Student: The target is a bacterial lysine--tRNA ligase, possibly one domain of it: MELQFVESSMIQAFGYDEKTETLLVIFNSGKTYQYSEVPKETYEGLLASDSKGSYMRNFVIDCYPYVLMKKR

The starting nanobody, numbered sequentially along its chain, is: EVQLVESGGGVVQPGGSLRLSCAASGFTIGNKGMYWYRQAAGIERELIASIYAGDRTTYADSVKGRFTISRDNSENTMYLQMNSLRAEDTGLYYCVKFTSTIDDGGDISPEEHWGQGTLVTVSS

The two are predicted to dock like this:
């Protein structure tokens, strides 16, 4: 999956794999979360949003099953 | 403030049905993950059903095929339909929400919100 690096108060990068419906999000803390069962529409909304943090809070955080990945 | 209030518990015979409700206030359920736990006397709380965005659901093996979690966003309410009840289903049933807070460094800290519970007794 390709990572999109962004300027945001909450996240530094995210990536999506359409075949597995997996959204990977790297937070400014350096922690990486993998969200499962994420429809492409949600990823496209994140990509297009003016505020990545606001989008994350409203449409991703607490909305999908997730795992905290080991530090890179 | 997030509040969750369960209702619909009661006494029912084996093979019977009950529908539990969880009324939410202080937030909109929407696409947020919501959960049902239960606790029988002397046993740790058990996660029995979850619902996520897109209405994806999961169930503990002990209830799969008999219980159905759902939600109605127009009423801001989650439900648990319980069919083919058995004596081992007796217990206190809780609805639960985990609310993530994000600090200045982007760290996510989950906060637990539990209802008071509603008692289900399955007795012949």
């Amino acid at each position: 999956m390709e990572l999109q690096f962004v300027e945001s108060s909450m996240i530094q990068a995210f990536g999506y794999d359409e075949k597995t419906e997996t959204l990977l999000v790297i937070f400014n803390s350096g922690k990486t979360y993998q969200y499962s069962e994420v429809p492409k529409e949600t990823y496209e909304g994140l990509l297009a949003s003016d505020s990545k943090g606001s989008y994350m809070r409203n449409f991703v955080i607490d909305c999908y099953p997730y795992v905290l990945m080991k530090k890179r | 403030e997030v509040q969750l209030v369960e209702s619909g518990g009661g006494v029912v015979q084996p093979g019977g049905s009950l529908r539990l409700s969880c009324a939410a206030s202080g937030f909109t359920i929407g696409n947020k993950g919501m959960y049902w736990y239960r606790q029988a006397a002397g046993i740790e709380r058990e996660l029995i059903a979850s619902i996520y965005a897109g209405d994806r659901t999961t169930y503990a093996d002990s209830v799969k095929g008999r219980f159905t979690i759902s939600r109605d966003n127009s009423e801001n309410t989650m439900y648990l339909q319980m069919n083919s009840l058995r004596a081992e289903d007796t217990g206190l049933y809780y609805c639960v929400k985990f609310t993530s807070t994000i600090d200045d460094g982007g760290d996510i800290s989950p906060e637990e919100h539990w209802g008071q519970g509603t008692l289900v007794t399955v007795s012949s």

Tutor: All structures and binding changes here are computed predictions, not measurements.

Student: Could the binder edits R56→Y, K97→H, S100→Y and D107→K strengthen binding?

Tutor: No, predicted binding falls sharply. Originally, the binder's R56, K97 and D107 form salt bridges with the target's E37, D62 and K31, respectively, and S100 hydrogen-bonds to that same D62. The mutant has no reliable placement, so no single edit can be blamed.

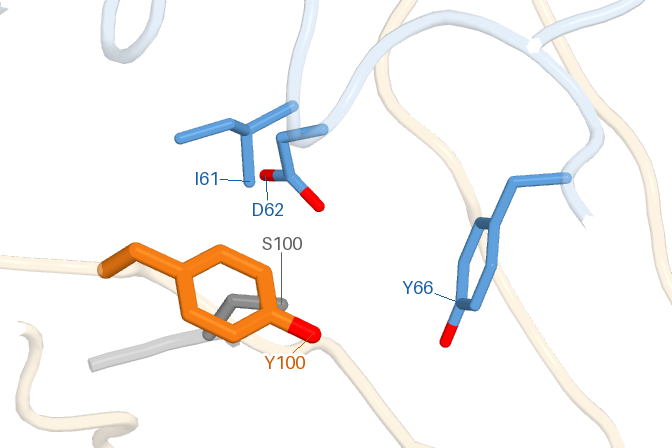
S100→Y is shown near target I61, D62 and Y66, with the old side chain gray, the new one orange and target residues blue. In every panel, a dashed line is a polar contact in that particular model; only those that persist from model to model count as bonds in the text.

Student: Should R56→Q, S100→F, G105→F and G106→D count as a gain in binding?

Tutor: No, a large loss is predicted, and the binding geometry is uncertain. Glutamine cannot keep the salt bridge to target E37, and phenylalanine lacks serine's hydroxyl for target D62. Replacing both glycines near target S29 may also strain the binder's CDR3 loop.

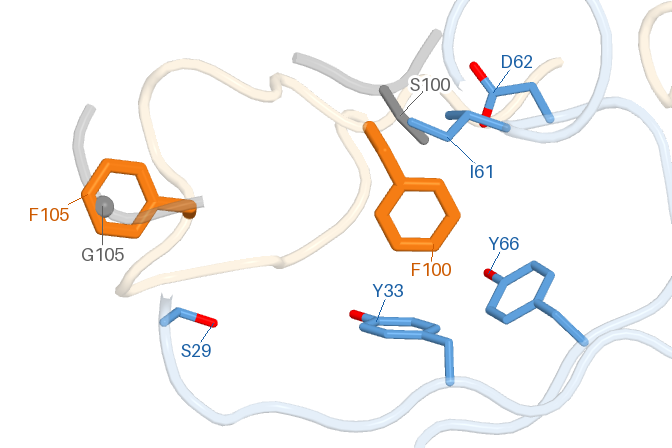
S100→F and G105→F are shown with target S29, Y33, I61, D62 and Y66.

Student: What is the verdict on K32→Q with G105→Y: tighter, looser or the same?

Tutor: Looser, by prediction. K32 hydrogen-bonds to the backbone of target R57 and I61 and rests against D62 and C63; glutamine only grazes the latter pair. Y105 keeps the backbone bond to target S29 and adds packing, so losing the lysine is the likelier cause.

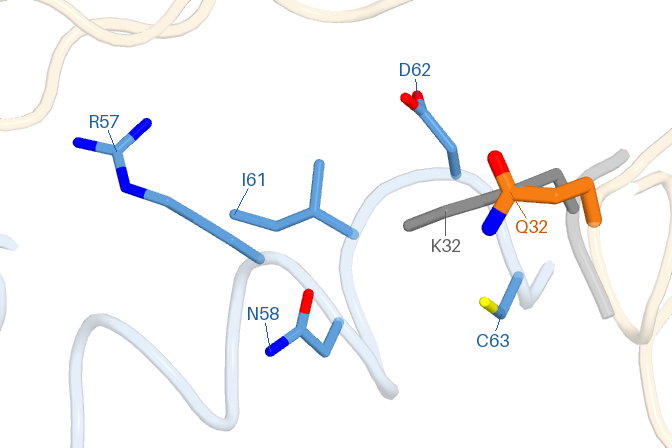
K32→Q is shown with target R57, I61, D62 and C63.

Student: After F98→N and G105→W, does binding go down?

Tutor: No, it is expected to stay level. Either residue at 98 only brushes target D62, and tryptophan preserves the backbone bond to target S29. Binder I108 picks up contact with target I61, without evident benefit.

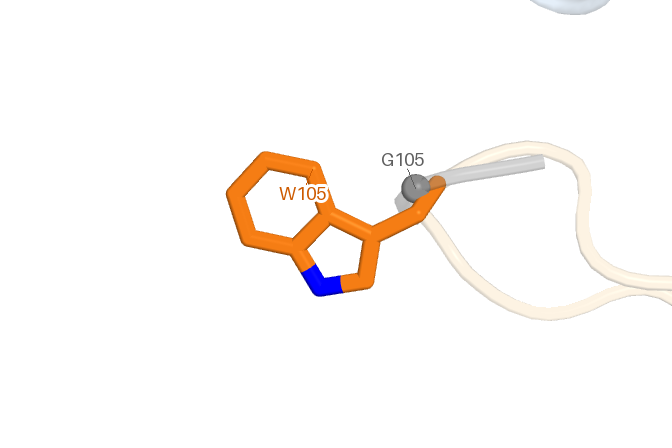
G105→W is shown with no target residue near enough to draw.

Student: Does Y52→M with K97→R weaken the binder's hold?

Tutor: Yes, the modelled hold weakens. In the baseline, Y52 lies against target Y64 and P65, while K97 pairs with target D62. The replacements remain hydrophobic and positive, respectively, so shape may matter, but their contacts cannot be reliably assigned.

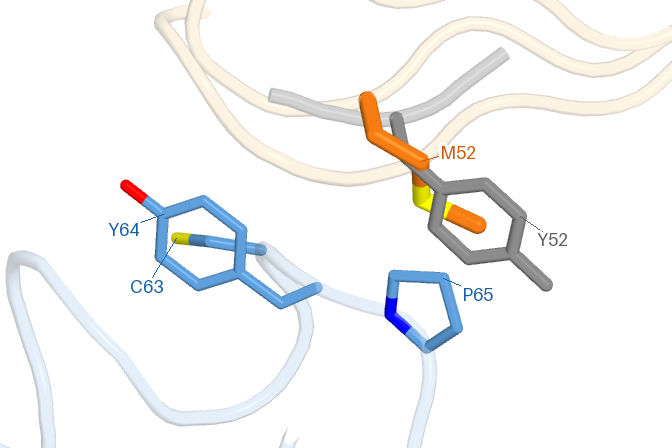
Y52→M is shown with target C63, Y64 and P65.

Student: Should the S100→D mutant bind worse than the baseline?

Tutor: Yes, it is predicted to bind worse. Aspartate keeps the backbone bond to target D62 but replaces serine's side-chain bond with a neighbouring negative charge. Repulsion probably outweighs its new hydrogen bond to target Y66. Binder D107 also loses its bond to target S29.

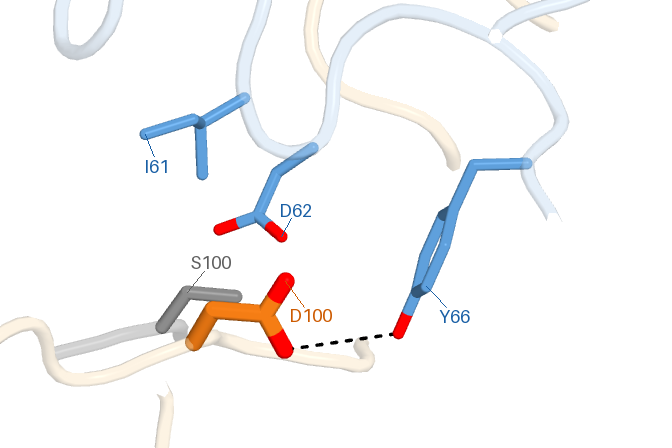
S100→D is shown with target I61, D62 and Y66.

Student: Could N31→L boost binding?

Tutor: No, predicted binding stays level. Asparagine skims target D62 and C63, whereas leucine settles against F59. Binder R56 also gains a bond to the backbone of target E37, but these additions bring no clear advantage.

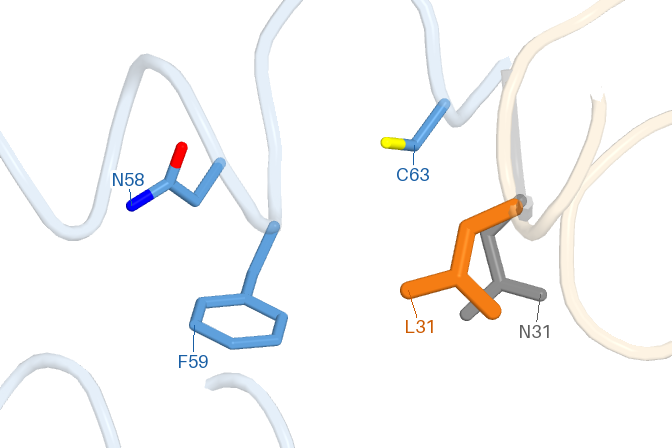
N31→L is shown with target N58, F59 and C63.

Student: Is P110→E a gain-of-binding edit?

Tutor: Yes, a gain is predicted. Proline makes no lasting contact, while glutamate reaches target Y66, whose hydroxyl is a natural hydrogen-bond partner for a carboxylate. That bond plausibly helps, and binder N31 also gains contact with target C63. This mutant becomes the baseline.

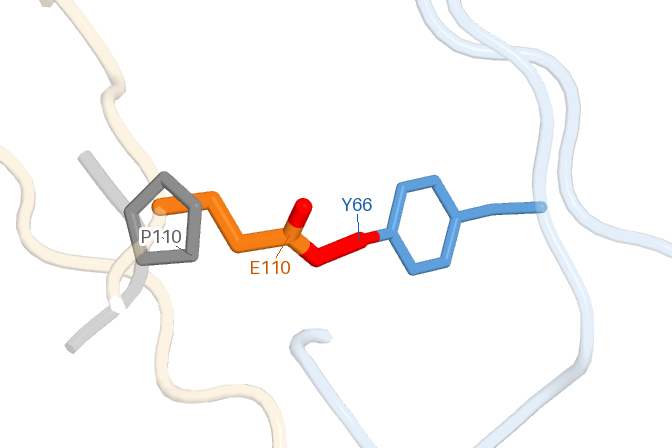
P110→E is shown with target Y66.

Student: Tighter, looser or the same with K32→R, G33→A, T58→R and I108→V?

Tutor: Tighter in the predictions, and all four carry forward. Unlike threonine, R58 engages the target, forming a salt bridge with its E37 and leaning on P65. R32 retains lysine's contacts, A33 the backbone bond to target D62, and V108 the packing against target F27 and Y33. Binder N31 loses its packing on target C63. The new bridge is an appealing explanation, but no mutant isolates it.

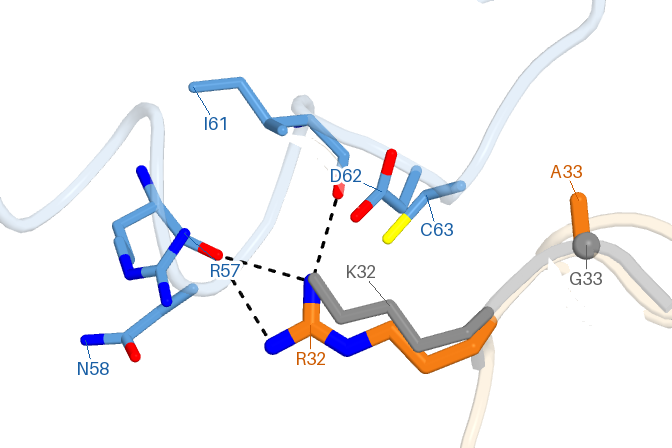
K32→R and G33→A are shown with target R57, I61, D62 and C63.

Student: Does binding drop after A33→L, Y52→D, A53→L and V108→W?

Tutor: Yes, computed binding drops steeply. Both leucines and the tryptophan touch more of the target, but D52 gives up tyrosine's contacts with target C63 and P65 and brings negative charge near E37. Binder K97 also loses its bridge to target D62. Extra hydrophobic contact apparently cannot compensate.

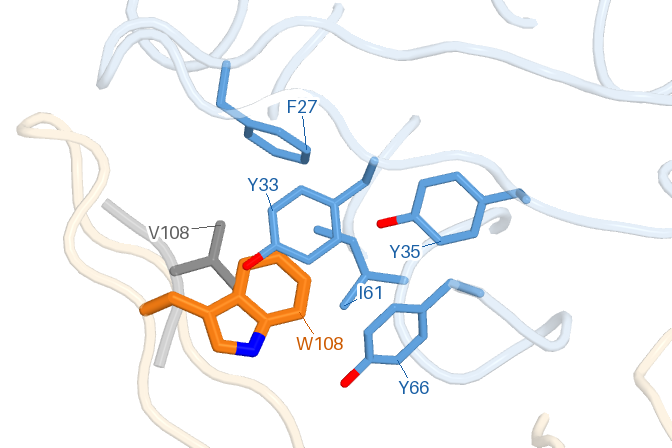
V108→W is shown with target F27, Y33, Y35, I61 and Y66.

Student: Do A53→M and D104→P loosen the hold?

Tutor: Yes, the predicted hold is reduced. Methionine keeps alanine's contacts with target C63 and Y64 and adds F59, while position 104 still just grazes target S9. The contacts do not explain this loss.

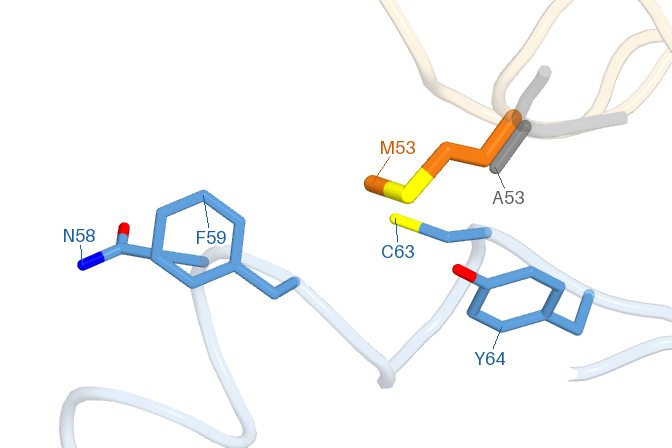
A53→M is shown with target F59, C63 and Y64.

Student: Would S100→T bind worse than the baseline?

Tutor: No, about the same is expected. Threonine retains a hydroxyl and serine's bonds to target D62, and adds packing against I61. Elsewhere, binder I102 gains contact with target F27, while binder D107 loses its contacts with target S29 and K31.

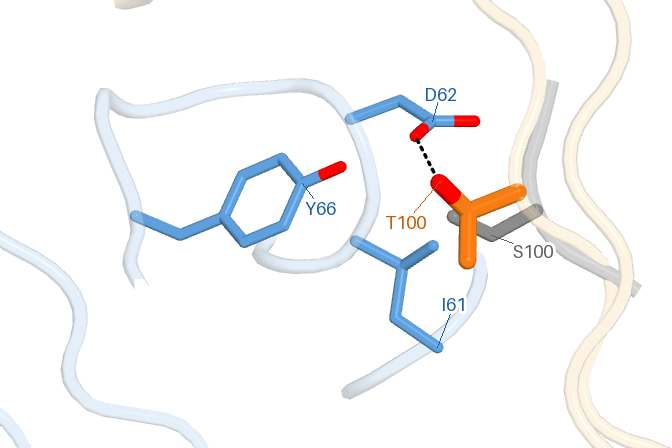
S100→T is shown with target I61, D62 and Y66.

Student: Could S100→T together with G105→S improve binding?

Tutor: No, modelled binding stays level. Threonine again bonds to target D62 and touches I61, while S105 loses glycine's backbone bond to target S29, suggesting that bond is dispensable. Neither edit is kept.

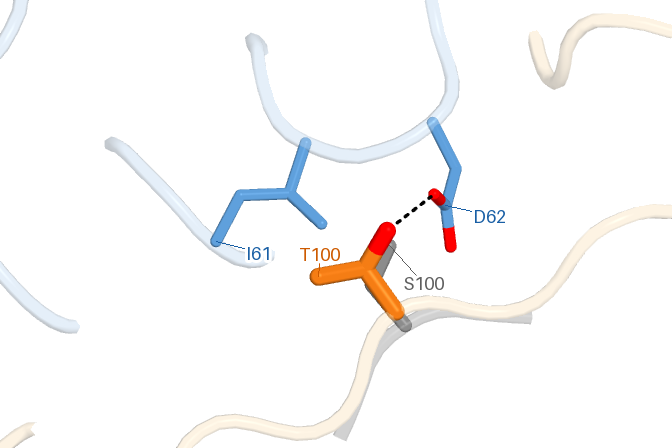
S100→T is shown with target I61 and D62.

Student: Do Y52→N, R56→P, D104→K and G105→R make a gain-of-binding mutant?

Tutor: No, they bring a large predicted loss. Proline forfeits arginine's bridge to target E21 and its contacts with E37. N52 hydrogen-bonds to target E37 but leaves C63, R105 loses the backbone bond to target S29, and K104 stays peripheral. Binder E110 also loses its bond to target Y66, so the damage may have several sources.

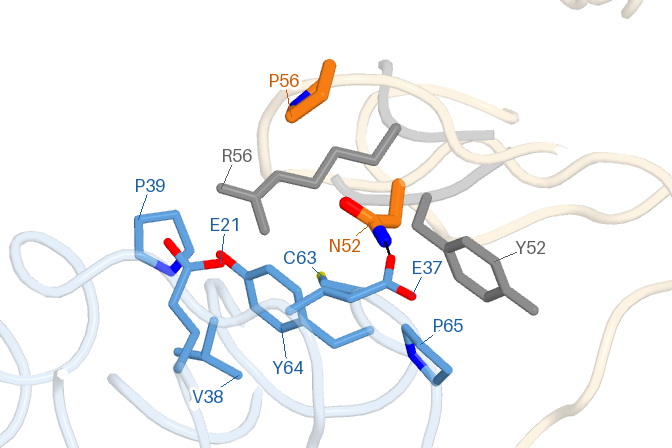
Y52→N and R56→P are shown with target E21, E37, C63, Y64 and P65.

Student: What is the verdict on Y52→H, T99→P, S100→N and G106→I?

Tutor: Much looser, by prediction, with no dependable bound arrangement. The baseline uses Y52 against target C63, Y64 and P65, S100 to bond target D62, and G106's backbone to bond target S29. Any of these could suffer, and proline might reshape CDR3.

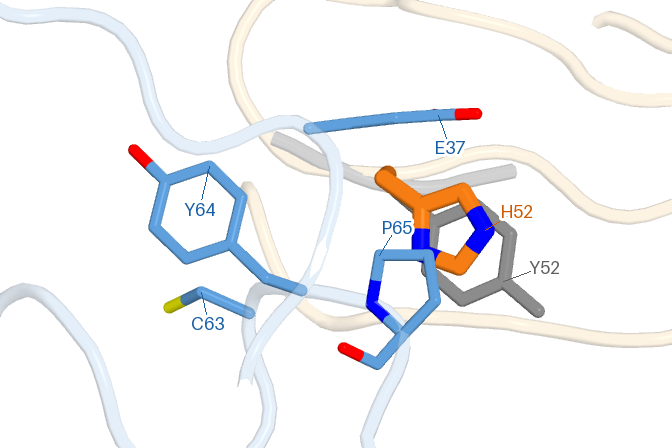
Y52→H is shown with target E37, C63, Y64 and P65.

Student: After I102→V and D107→R, does binding go down?

Tutor: No, predicted binding goes up, and both edits join the baseline. Valine keeps contact with target M10, trades I61 for F27, and makes a backbone hydrogen bond to target R57. R107 still rests on target S29 but gives up the bridge to K31. The smaller valine may seat the loop better, though neither edit is tested alone.

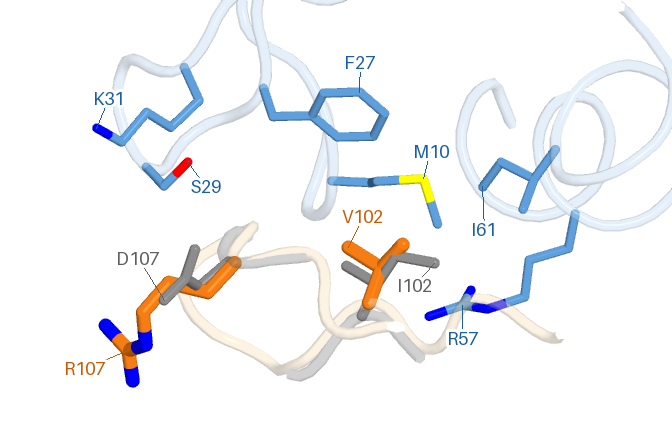
I102→V and D107→R are shown with target M10, F27, S29, K31, R57 and I61.

Student: Does R32→K reduce the hold?

Tutor: No, the computed hold is unaffected. Both residues bond to the backbone of target R57 and I61 and lie against D62 and C63. Either long, positive side chain seems to suit those backbone carbonyls. R32 stays.

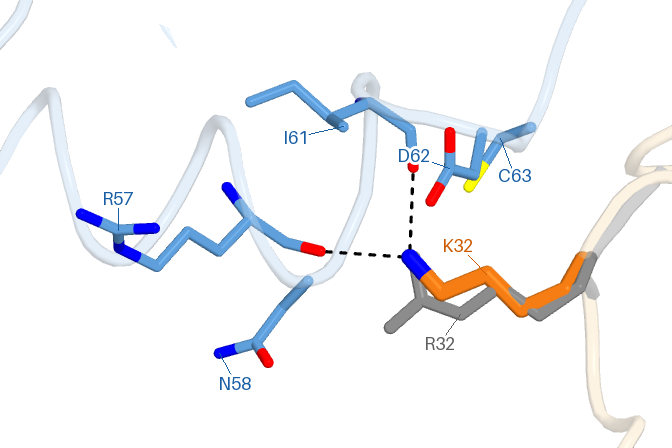
R32→K is shown with target R57, I61, D62 and C63.

Student: Should N31→W with A33→R bind worse than the baseline?

Tutor: Yes, far worse in the predictions. W31, like asparagine, makes only glancing contact. R33 gains a salt bridge to target D62 and touches Y66, but binder R32 loses its bonds to the target backbone and its packing on D62. The added bulk may displace a more valuable neighbour.

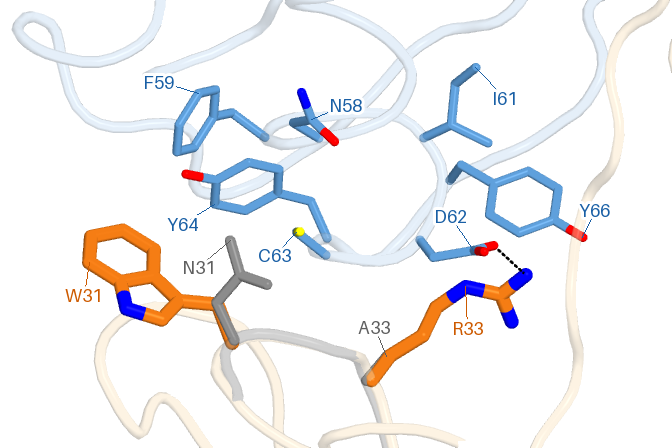
A33→R and N31→W are shown with target F59, I61, D62, C63, Y64 and Y66.

Student: Could A53→V with R56→K boost binding?

Tutor: No, it is expected to reduce binding. Valine preserves alanine's contacts, and lysine keeps the bridge to target E21 but loses the bond to E37's backbone. Binder R32 gains a bond to target N58, yet binder Y52, K97 and V102 lose contacts with target C63, D62 and R57, respectively. Even conservative edits may shift the wider interface.

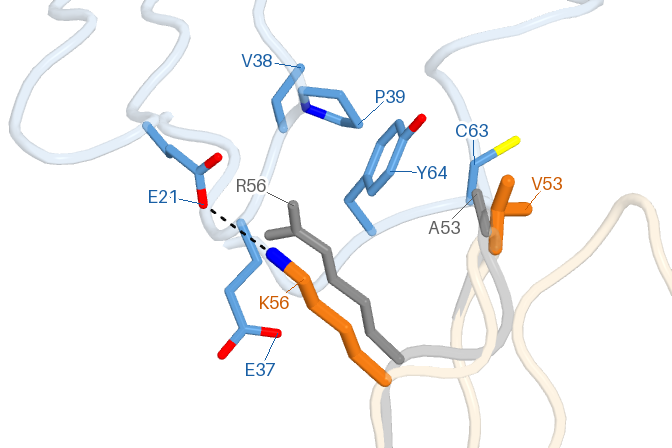
R56→K and A53→V are shown with target E21, E37, C63 and Y64.

Student: Which design comes out best overall?

Tutor: The one carrying K32→R, G33→A, T58→R, I102→V, D107→R, I108→V and P110→E. It is predicted to bind far better than the start, with a confidently modelled interface. Its sequence is: EVQLVESGGGVVQPGGSLRLSCAASGFTIGNRAMYWYRQAAGIERELIASIYAGDRTRYADSVKGRFTISRDNSENTMYLQMNSLRAEDTGLYYCVKFTSTVDDGGRVSEEEHWGQGTLVTVSS

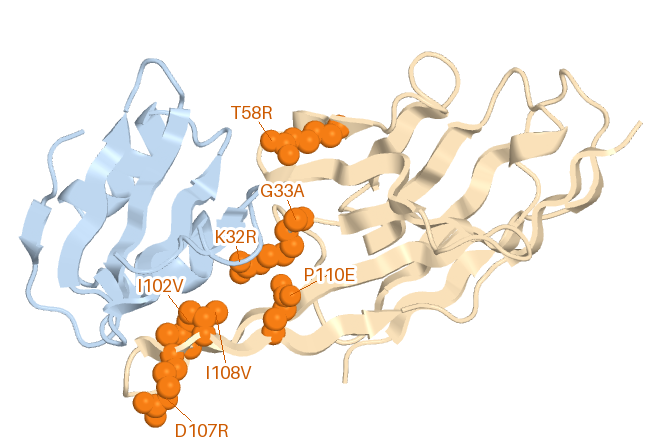
The final complex shows the target in pale blue and the binder in pale orange, with side chains that differ from the start as orange spheres.

Student: What does this target want from a binder?

Tutor: The predictions favor a grip centred on the target's stretch from I61 to Y66. Small binder residues at 33 and 53 pair backbone to backbone with target D62 and C63. Around D62, the binder supplies lysine or arginine at 32, lysine at 97 and a small hydroxyl side chain at 100. Its aromatic Y52 covers target C63, Y64 and P65.

Further out, they favor arginines at binder 56 and 58 facing target E21 and E37, and modest hydrophobic residues at 102 and 108 against target M10, F27 and Y33. Glutamate at 110, reaching target Y66, is the only edit that improves predicted binding on its own.

They disfavor negative charge at binder 100 and, less certainly because those edits come in groups, bulk at 33, 53 or 100, glutamine at 32, and replacing Y52, R56 or K97. Added contact tends not to pay when it disturbs the bonds around target D62.